Side chains at the interface between a minibinder and a late competence protein

The target was a late competence protein from Bacillaceae, and the sequence used may represent a single domain of it. Its binding site consisted of a helical face and a neighboring beta strand, which together offered nonpolar side chains to pack against and a backbone edge for hydrogen bonding.

Target sequence: MSSTTITPQEAELIAKQVKEQLILAQHVAIAHNRNVHIRVDQDTKEFRIRFAIGGDYLVVPFQHSSMLFERMTIFPNSIYFLPNGHPGVSGSFSLRIGDHKYQYTVYLGKGMVAYRKM

Starting minibinder, 73 residues: MTFAEYAERFRQAASRSETEAMLDFLLAVDEGTPGERRALVELAKRLLPPASRGQKMTINTPDGDRLVVDLDA

The structures were all computed, and every outcome is a prediction drawn from a modeled interface, not a measurement.

In the starting design, the binder's second helix laid M22, L23, L26 and L27 across a patch formed by target L24, H27, V28, A31, Y57 and L58. Farther along that helix, D30 hydrogen-bonded to target H32 and Y57. The binder's first strand paired with the target strand, the backbones of T58 and N60 bonding to those of target V59 and Y57, while binder M57 rested on target L58. This design was the first running best, and each variant was built on and compared with the running best of the time.

The first variant combined L27T and K56Y, and predicted binding was greatly reduced. In the binder helix, L27 had rested against target A31, while K56 in the strand had only grazed target V59 and P61. The variant could not be placed reliably on the target. A short, polar threonine may be a poor substitute for leucine here, but its effect could not be separated from that of the tyrosine.

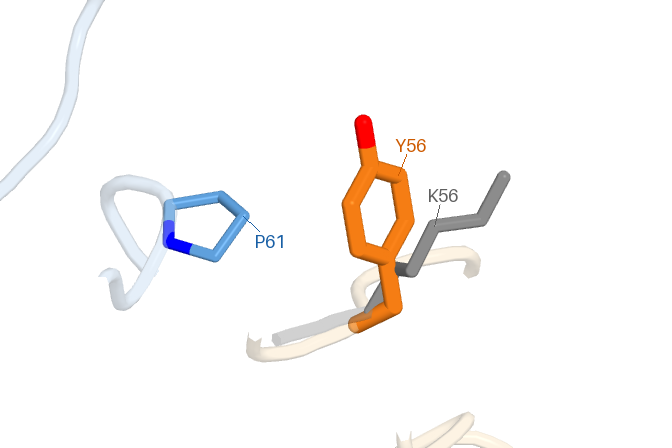
Binder mutation K56Y beside target P61, with the old side chain in gray, the new one in orange and the target in blue. Here and below, any dashes link polar atoms that lie close in one sampled model; only those that persist from model to model count as bonds in the text.

L26I was strongly disfavored by the calculation. From the binder helix, leucine had reached both parts of the site, touching target L24, Y57 and L58. Isoleucine kept only the first two. Binder D30 also stopped packing against target Y57, although binder I59 gained contact with target Y57 and L58. Since the two isomers are equally large and similarly nonpolar, shape was the likely cause: isoleucine branches closer to the backbone.

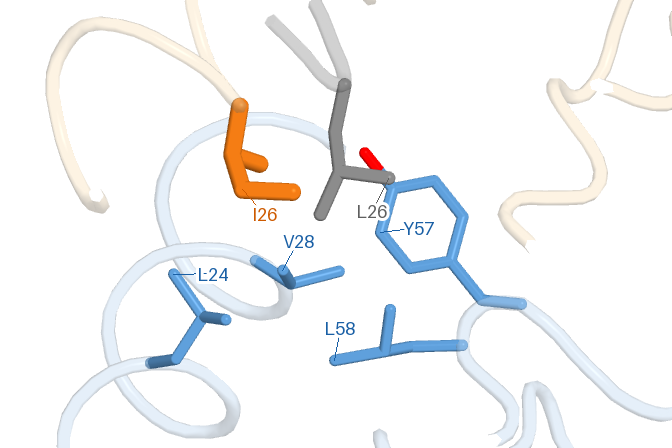
Binder mutation L26I among target L24, V28, Y57 and L58.

L23F was expected to hurt binding. This helix leucine had lain against target L24, H27 and V28, whereas phenylalanine met target I23, L24 and H27. Nearby, target Y57 lost its contact with binder L26 and gained one with binder I59. The ring kept the position nonpolar but apparently fitted the patch less well.

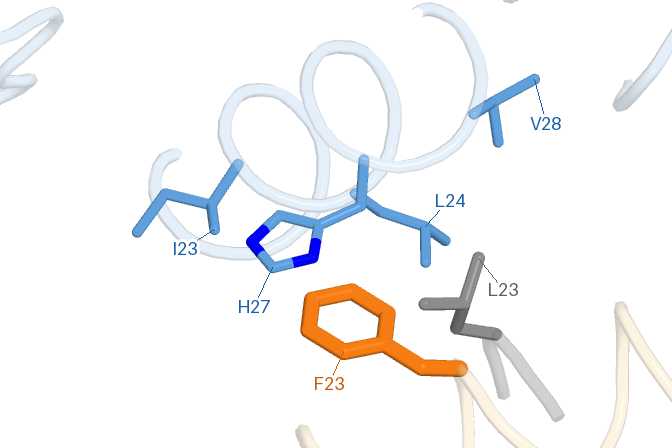
Binder mutation L23F with target I23, L24, H27 and V28.

L23R sharply reduced predicted binding. Of leucine's partners, arginine retained only target H27, and binder L26 lost target L58. Both replacements at position 23 thus gave up target V28. The heavier penalty for arginine plausibly came from bringing a long, charged side chain to a largely nonpolar surface.

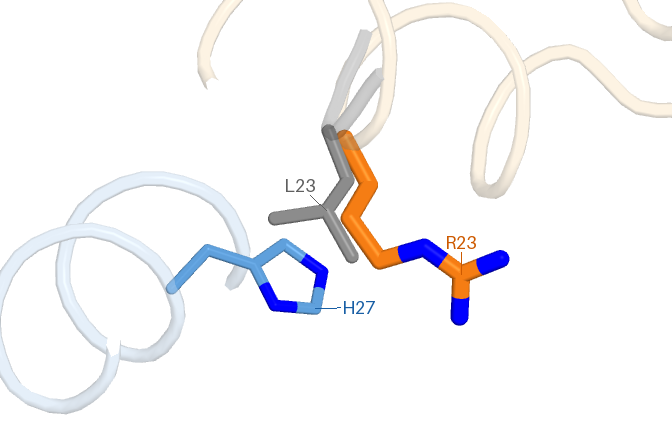
Binder mutation L23R near target H27, with the old binder superimposed on the new pose.

T19A and R53A together were expected to hurt considerably. T19, in the binder's second helix, had lightly brushed target E20, I23 and L24, and the binder loop residue R53 had no consistent partner. Even so, no dependable model of the complex emerged once both became alanine. Such sparse contacts did not explain the result.

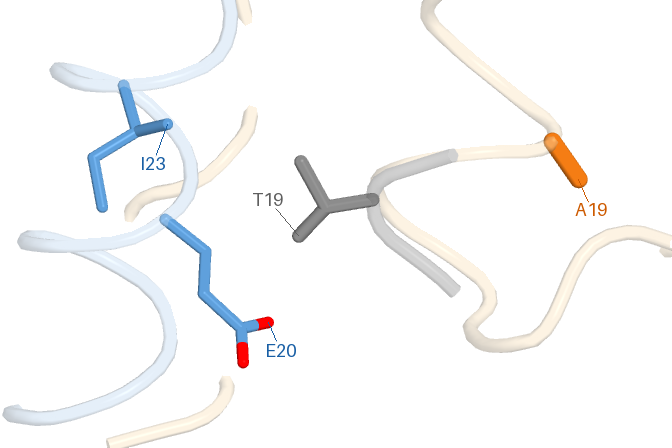
Binder mutation T19A near target E20 and I23, with the variant superimposed on the earlier design's pose.

M22V with L27A was strongly disfavored by the calculation. Binder M22 had covered target L24, binder L27 had covered target A31, and the variant's position on the target was left uncertain. Both mutations shortened nonpolar side chains on the binding helix, so lost packing was a reasonable explanation, though neither could be blamed individually.

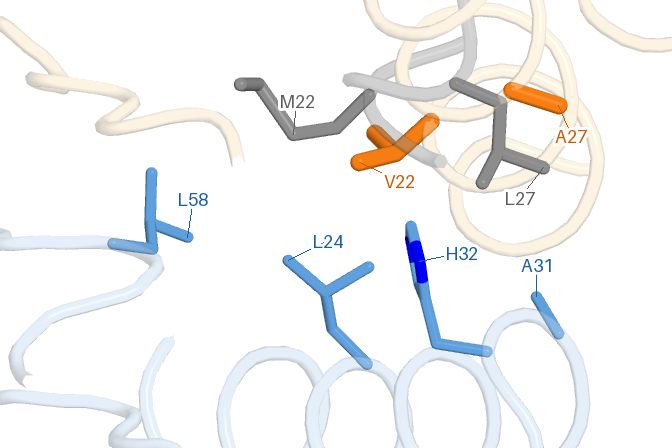
Binder mutations M22V and L27A with target L24, A31, H32 and L58.

With M22E and I59T, predicted binding fell steeply. Glutamate put a charge where methionine had met target L24, and threonine added a hydroxyl where the binder's strand residue I59 had skimmed target Y57 and L58. No convincing bound arrangement was found. Polar groups are costly to bury without polar partners, which may have counted against either mutation.

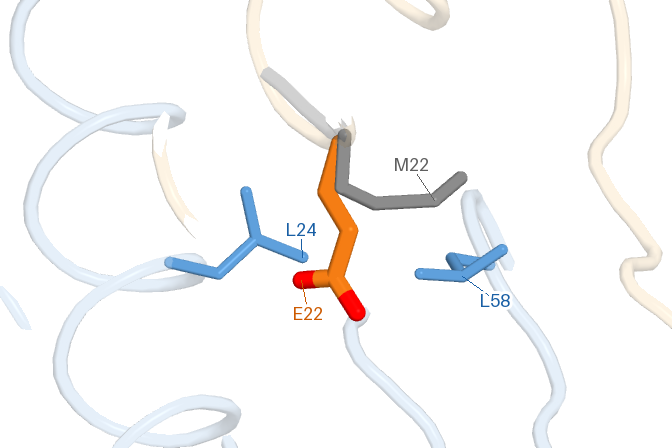
Binder mutation M22E near target L24 and L58, with the variant overlaid on the earlier design's pose.

M57I and T58F, neighbors on the binder strand, greatly reduced predicted binding. Isoleucine still touched target L58, and phenylalanine kept the backbone bond to target V59 while also packing against it. Binder Q55 gained a hydrogen bond to the backbone of target P61, but binder D30 no longer packed against target Y57. These modest changes did not account for so large a drop.

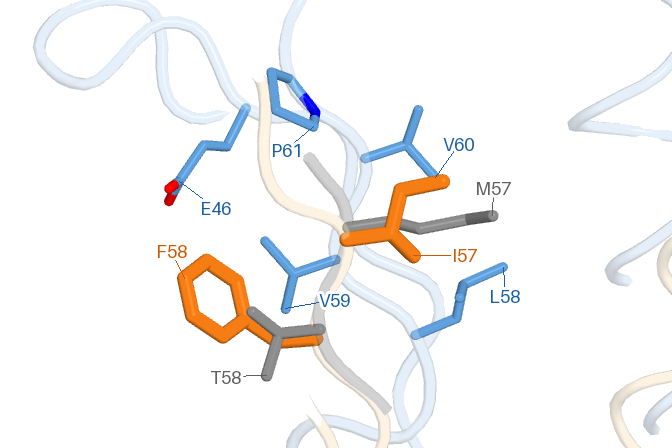
Binder mutations T58F and M57I with target E46, L58, V59, V60 and P61.

D30W was expected to hurt binding severely. The aspartate had packed against target Y57 and hydrogen-bonded to both it and target H32, whereas the tryptophan variant had no reliable placement. An indole ring cannot accept hydrogen bonds as a carboxylate does, and it needs far more room. Lost bonds, crowding or both could have been responsible.

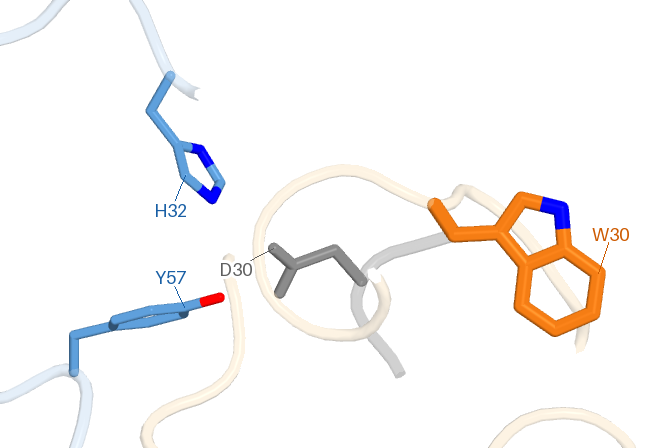
Binder mutation D30W near target H32 and Y57, with the variant overlaid on the earlier design's pose.

A39E with A51T was favored by the calculation, and the variant carrying both became the running best. Position 39, in the binder's third helix, had no lasting target contact before or after. In a binder loop, T51 just reached target L13 and Q17, where alanine had lacked a consistent partner. That contact may have helped, but neither mutation was tried alone.

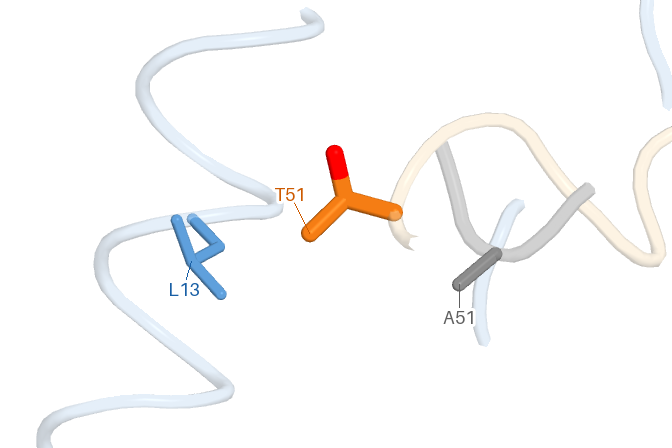
Binder mutation A51T beside target L13.

For E20N with T58L, predicted binding was much reduced. Binder E20, in the second helix, had no regular target partner, and binder T58 had bonded to target V59 through its backbone. The variant's placement was unreliable. Leucine suits a strand less well than threonine does, but the contacts left the cause open.

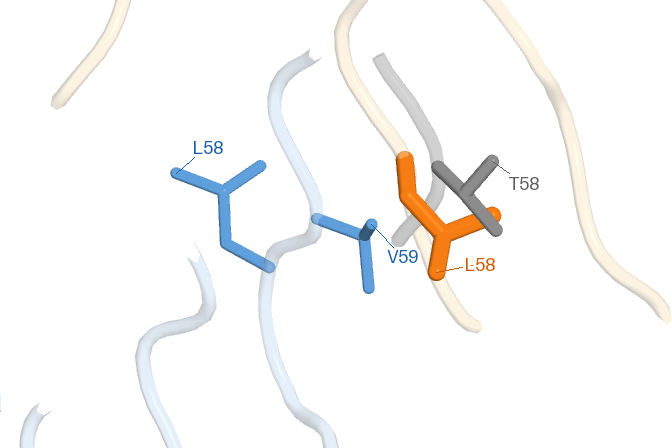
Binder mutation T58L near target L58 and V59, with the variant superimposed on the earlier design's pose.

G54Y greatly improved predicted binding and joined A39E and A51T in the running best. The loop glycine had made no lasting contact, whereas tyrosine lay against target L24 and V60, bridging helix and strand. Binder T19 gained a hydrogen bond to target E20, and binder R53 now touched target Q17 and bonded to target Q21. Binder E18 no longer sat near the like-charged target E20, although binder L23 lost target L24. The ring probably helped both by covering nonpolar surface and by settling its neighbors into better positions.

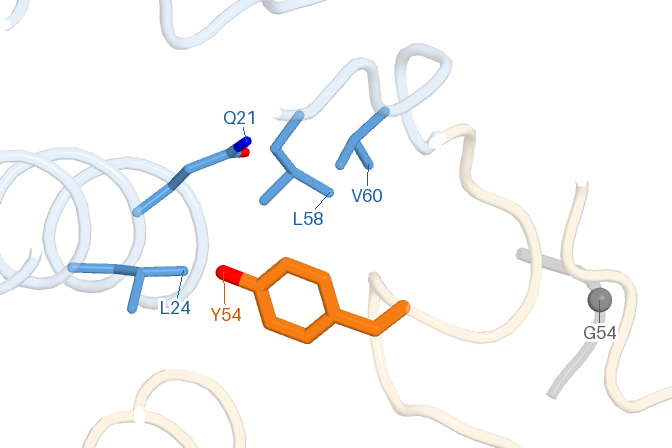
Binder mutation G54Y among target Q21, L24, L58 and V60, with the old binder superimposed on the new pose.

L27V was expected to hurt. The shorter valine gave up leucine's packing against target A31 and only grazed target Y57. This suggested that the position needed leucine's reach, though valine is also less comfortable in a helix.

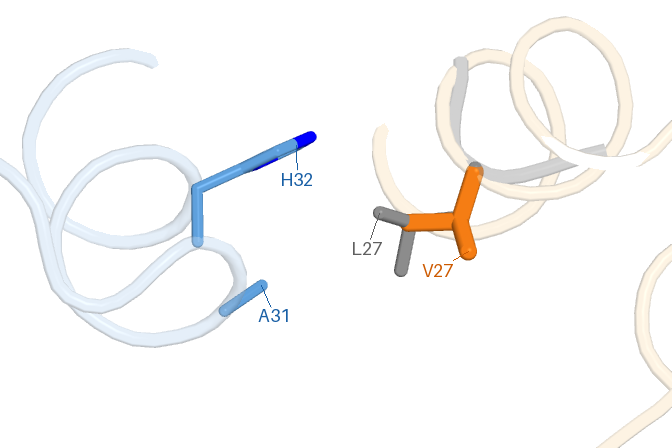
Binder mutation L27V with target A31 and H32.

Y54M and K56F were strongly disfavored by the calculation. Methionine lost the tyrosine's hold on target L24 and V60, while phenylalanine rested on target P61, as lysine by now did. Binder R53 gained a salt bridge to target E20, but binder L23 traded target V28 for target L24, and binder T19 and T51 lost contacts with target I23 and Q17. Removal of the tyrosine was the likelier cause, although it was not isolated.

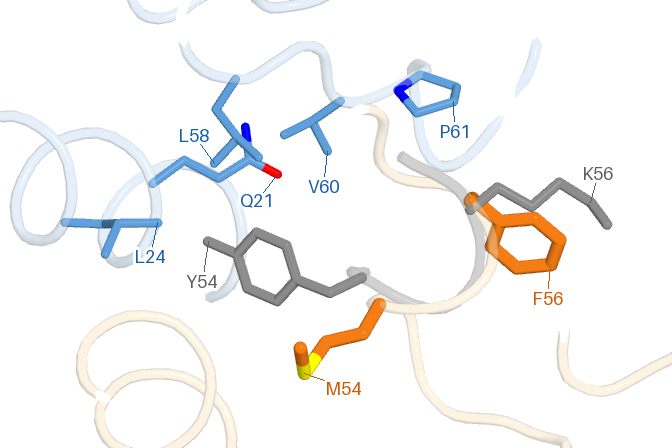
Binder mutations Y54M and K56F with target Q21, L24, L58, V60 and P61.

With T58D and I59W, predicted binding dropped sharply, and no trustworthy complex was obtained. Binder T58 had paired with target V59, and binder I59 had brushed target Y57 and L58. Aspartate is a poor strand former and tryptophan is bulky, so either might have disturbed the pairing.

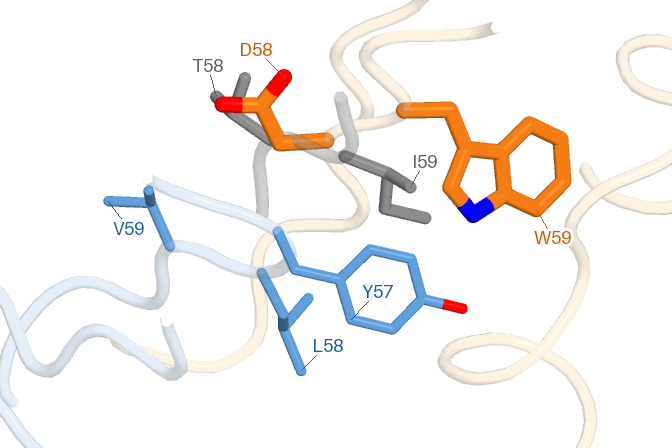
Binder mutations T58D and I59W near target Y57, L58 and V59, with the variant overlaid on the earlier design's pose.

L27E with D30L was expected to hurt greatly. Glutamate scarcely reached target A31, and leucine leaned on target H32 without the aspartate's hydrogen bonds to target H32 and Y57. Binder I59 gained packing, while binder T19, T51 and N60 lost contacts. The pair reversed the helix's pattern of nonpolar and acidic groups, which probably mismatched the surface opposite.

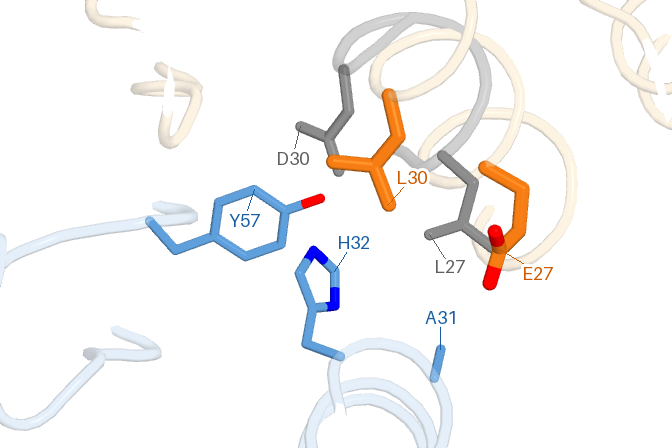
Binder mutations D30L and L27E with target A31, H32 and Y57.

L27F and K56D together greatly reduced predicted binding. Phenylalanine still met target A31, but aspartate only skimmed target V59 and P61, losing lysine's packing on the proline. The binder shifted: its T19 left target I23 and L24, and its L23 left target V28. Gains elsewhere, including a salt bridge from binder R53 to target E20, apparently did not compensate. Either mutation could have caused the shift.

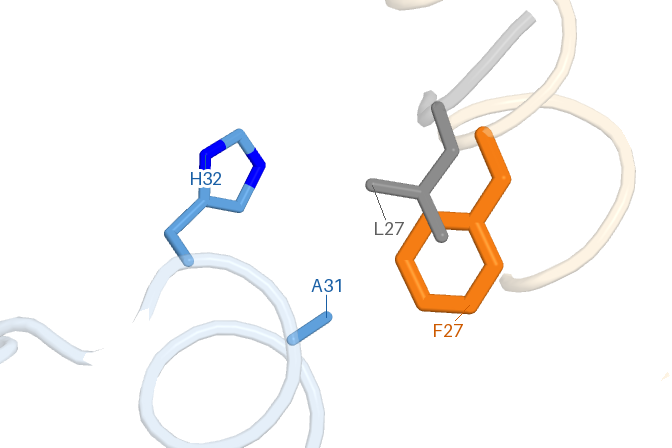
Binder mutation L27F with target A31 and H32.

The best design overall carried A39E, A51T and G54Y. Its interface was modeled with confidence, and its predicted binding was far better than that of the start.

Final sequence: MTFAEYAERFRQAASRSETEAMLDFLLAVDEGTPGERRELVELAKRLLPPTSRYQKMTINTPDGDRLVVDLDA

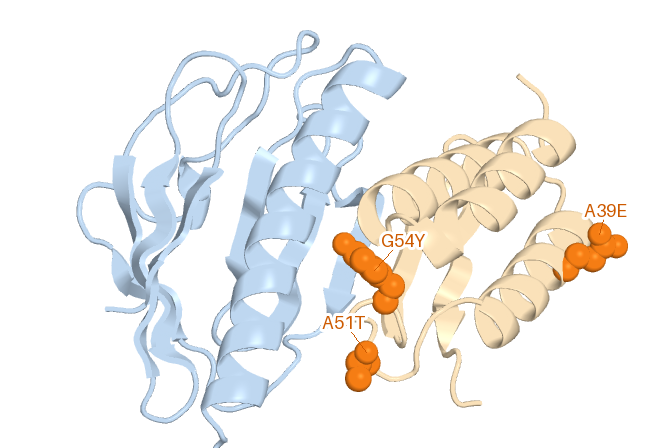
The final complex, with the target in pale blue, the binder in pale orange and the side chains that differ from the start as orange spheres.

For this target, the predictions favor a binder helix with M22, L23, L26 and L27 covering the largely nonpolar patch, flanked by T19 and D30 to hydrogen-bond with target E20, H32 and Y57. They favor a strand that pairs through the backbones of T58 and N60, with K56 and M57 resting on target P61 and L58. In the binder loop, they favor tyrosine at position 54 against target L24 and V60, with T51 and R53 reaching the target's nearby glutamines. They argue against beta-branched replacements at binder positions 26 and 27, a ring or a positive charge at 23, and a bulky nonpolar group at 30. Changes to binder positions 56 through 59 also call for caution, although these were disfavored only in paired mutations.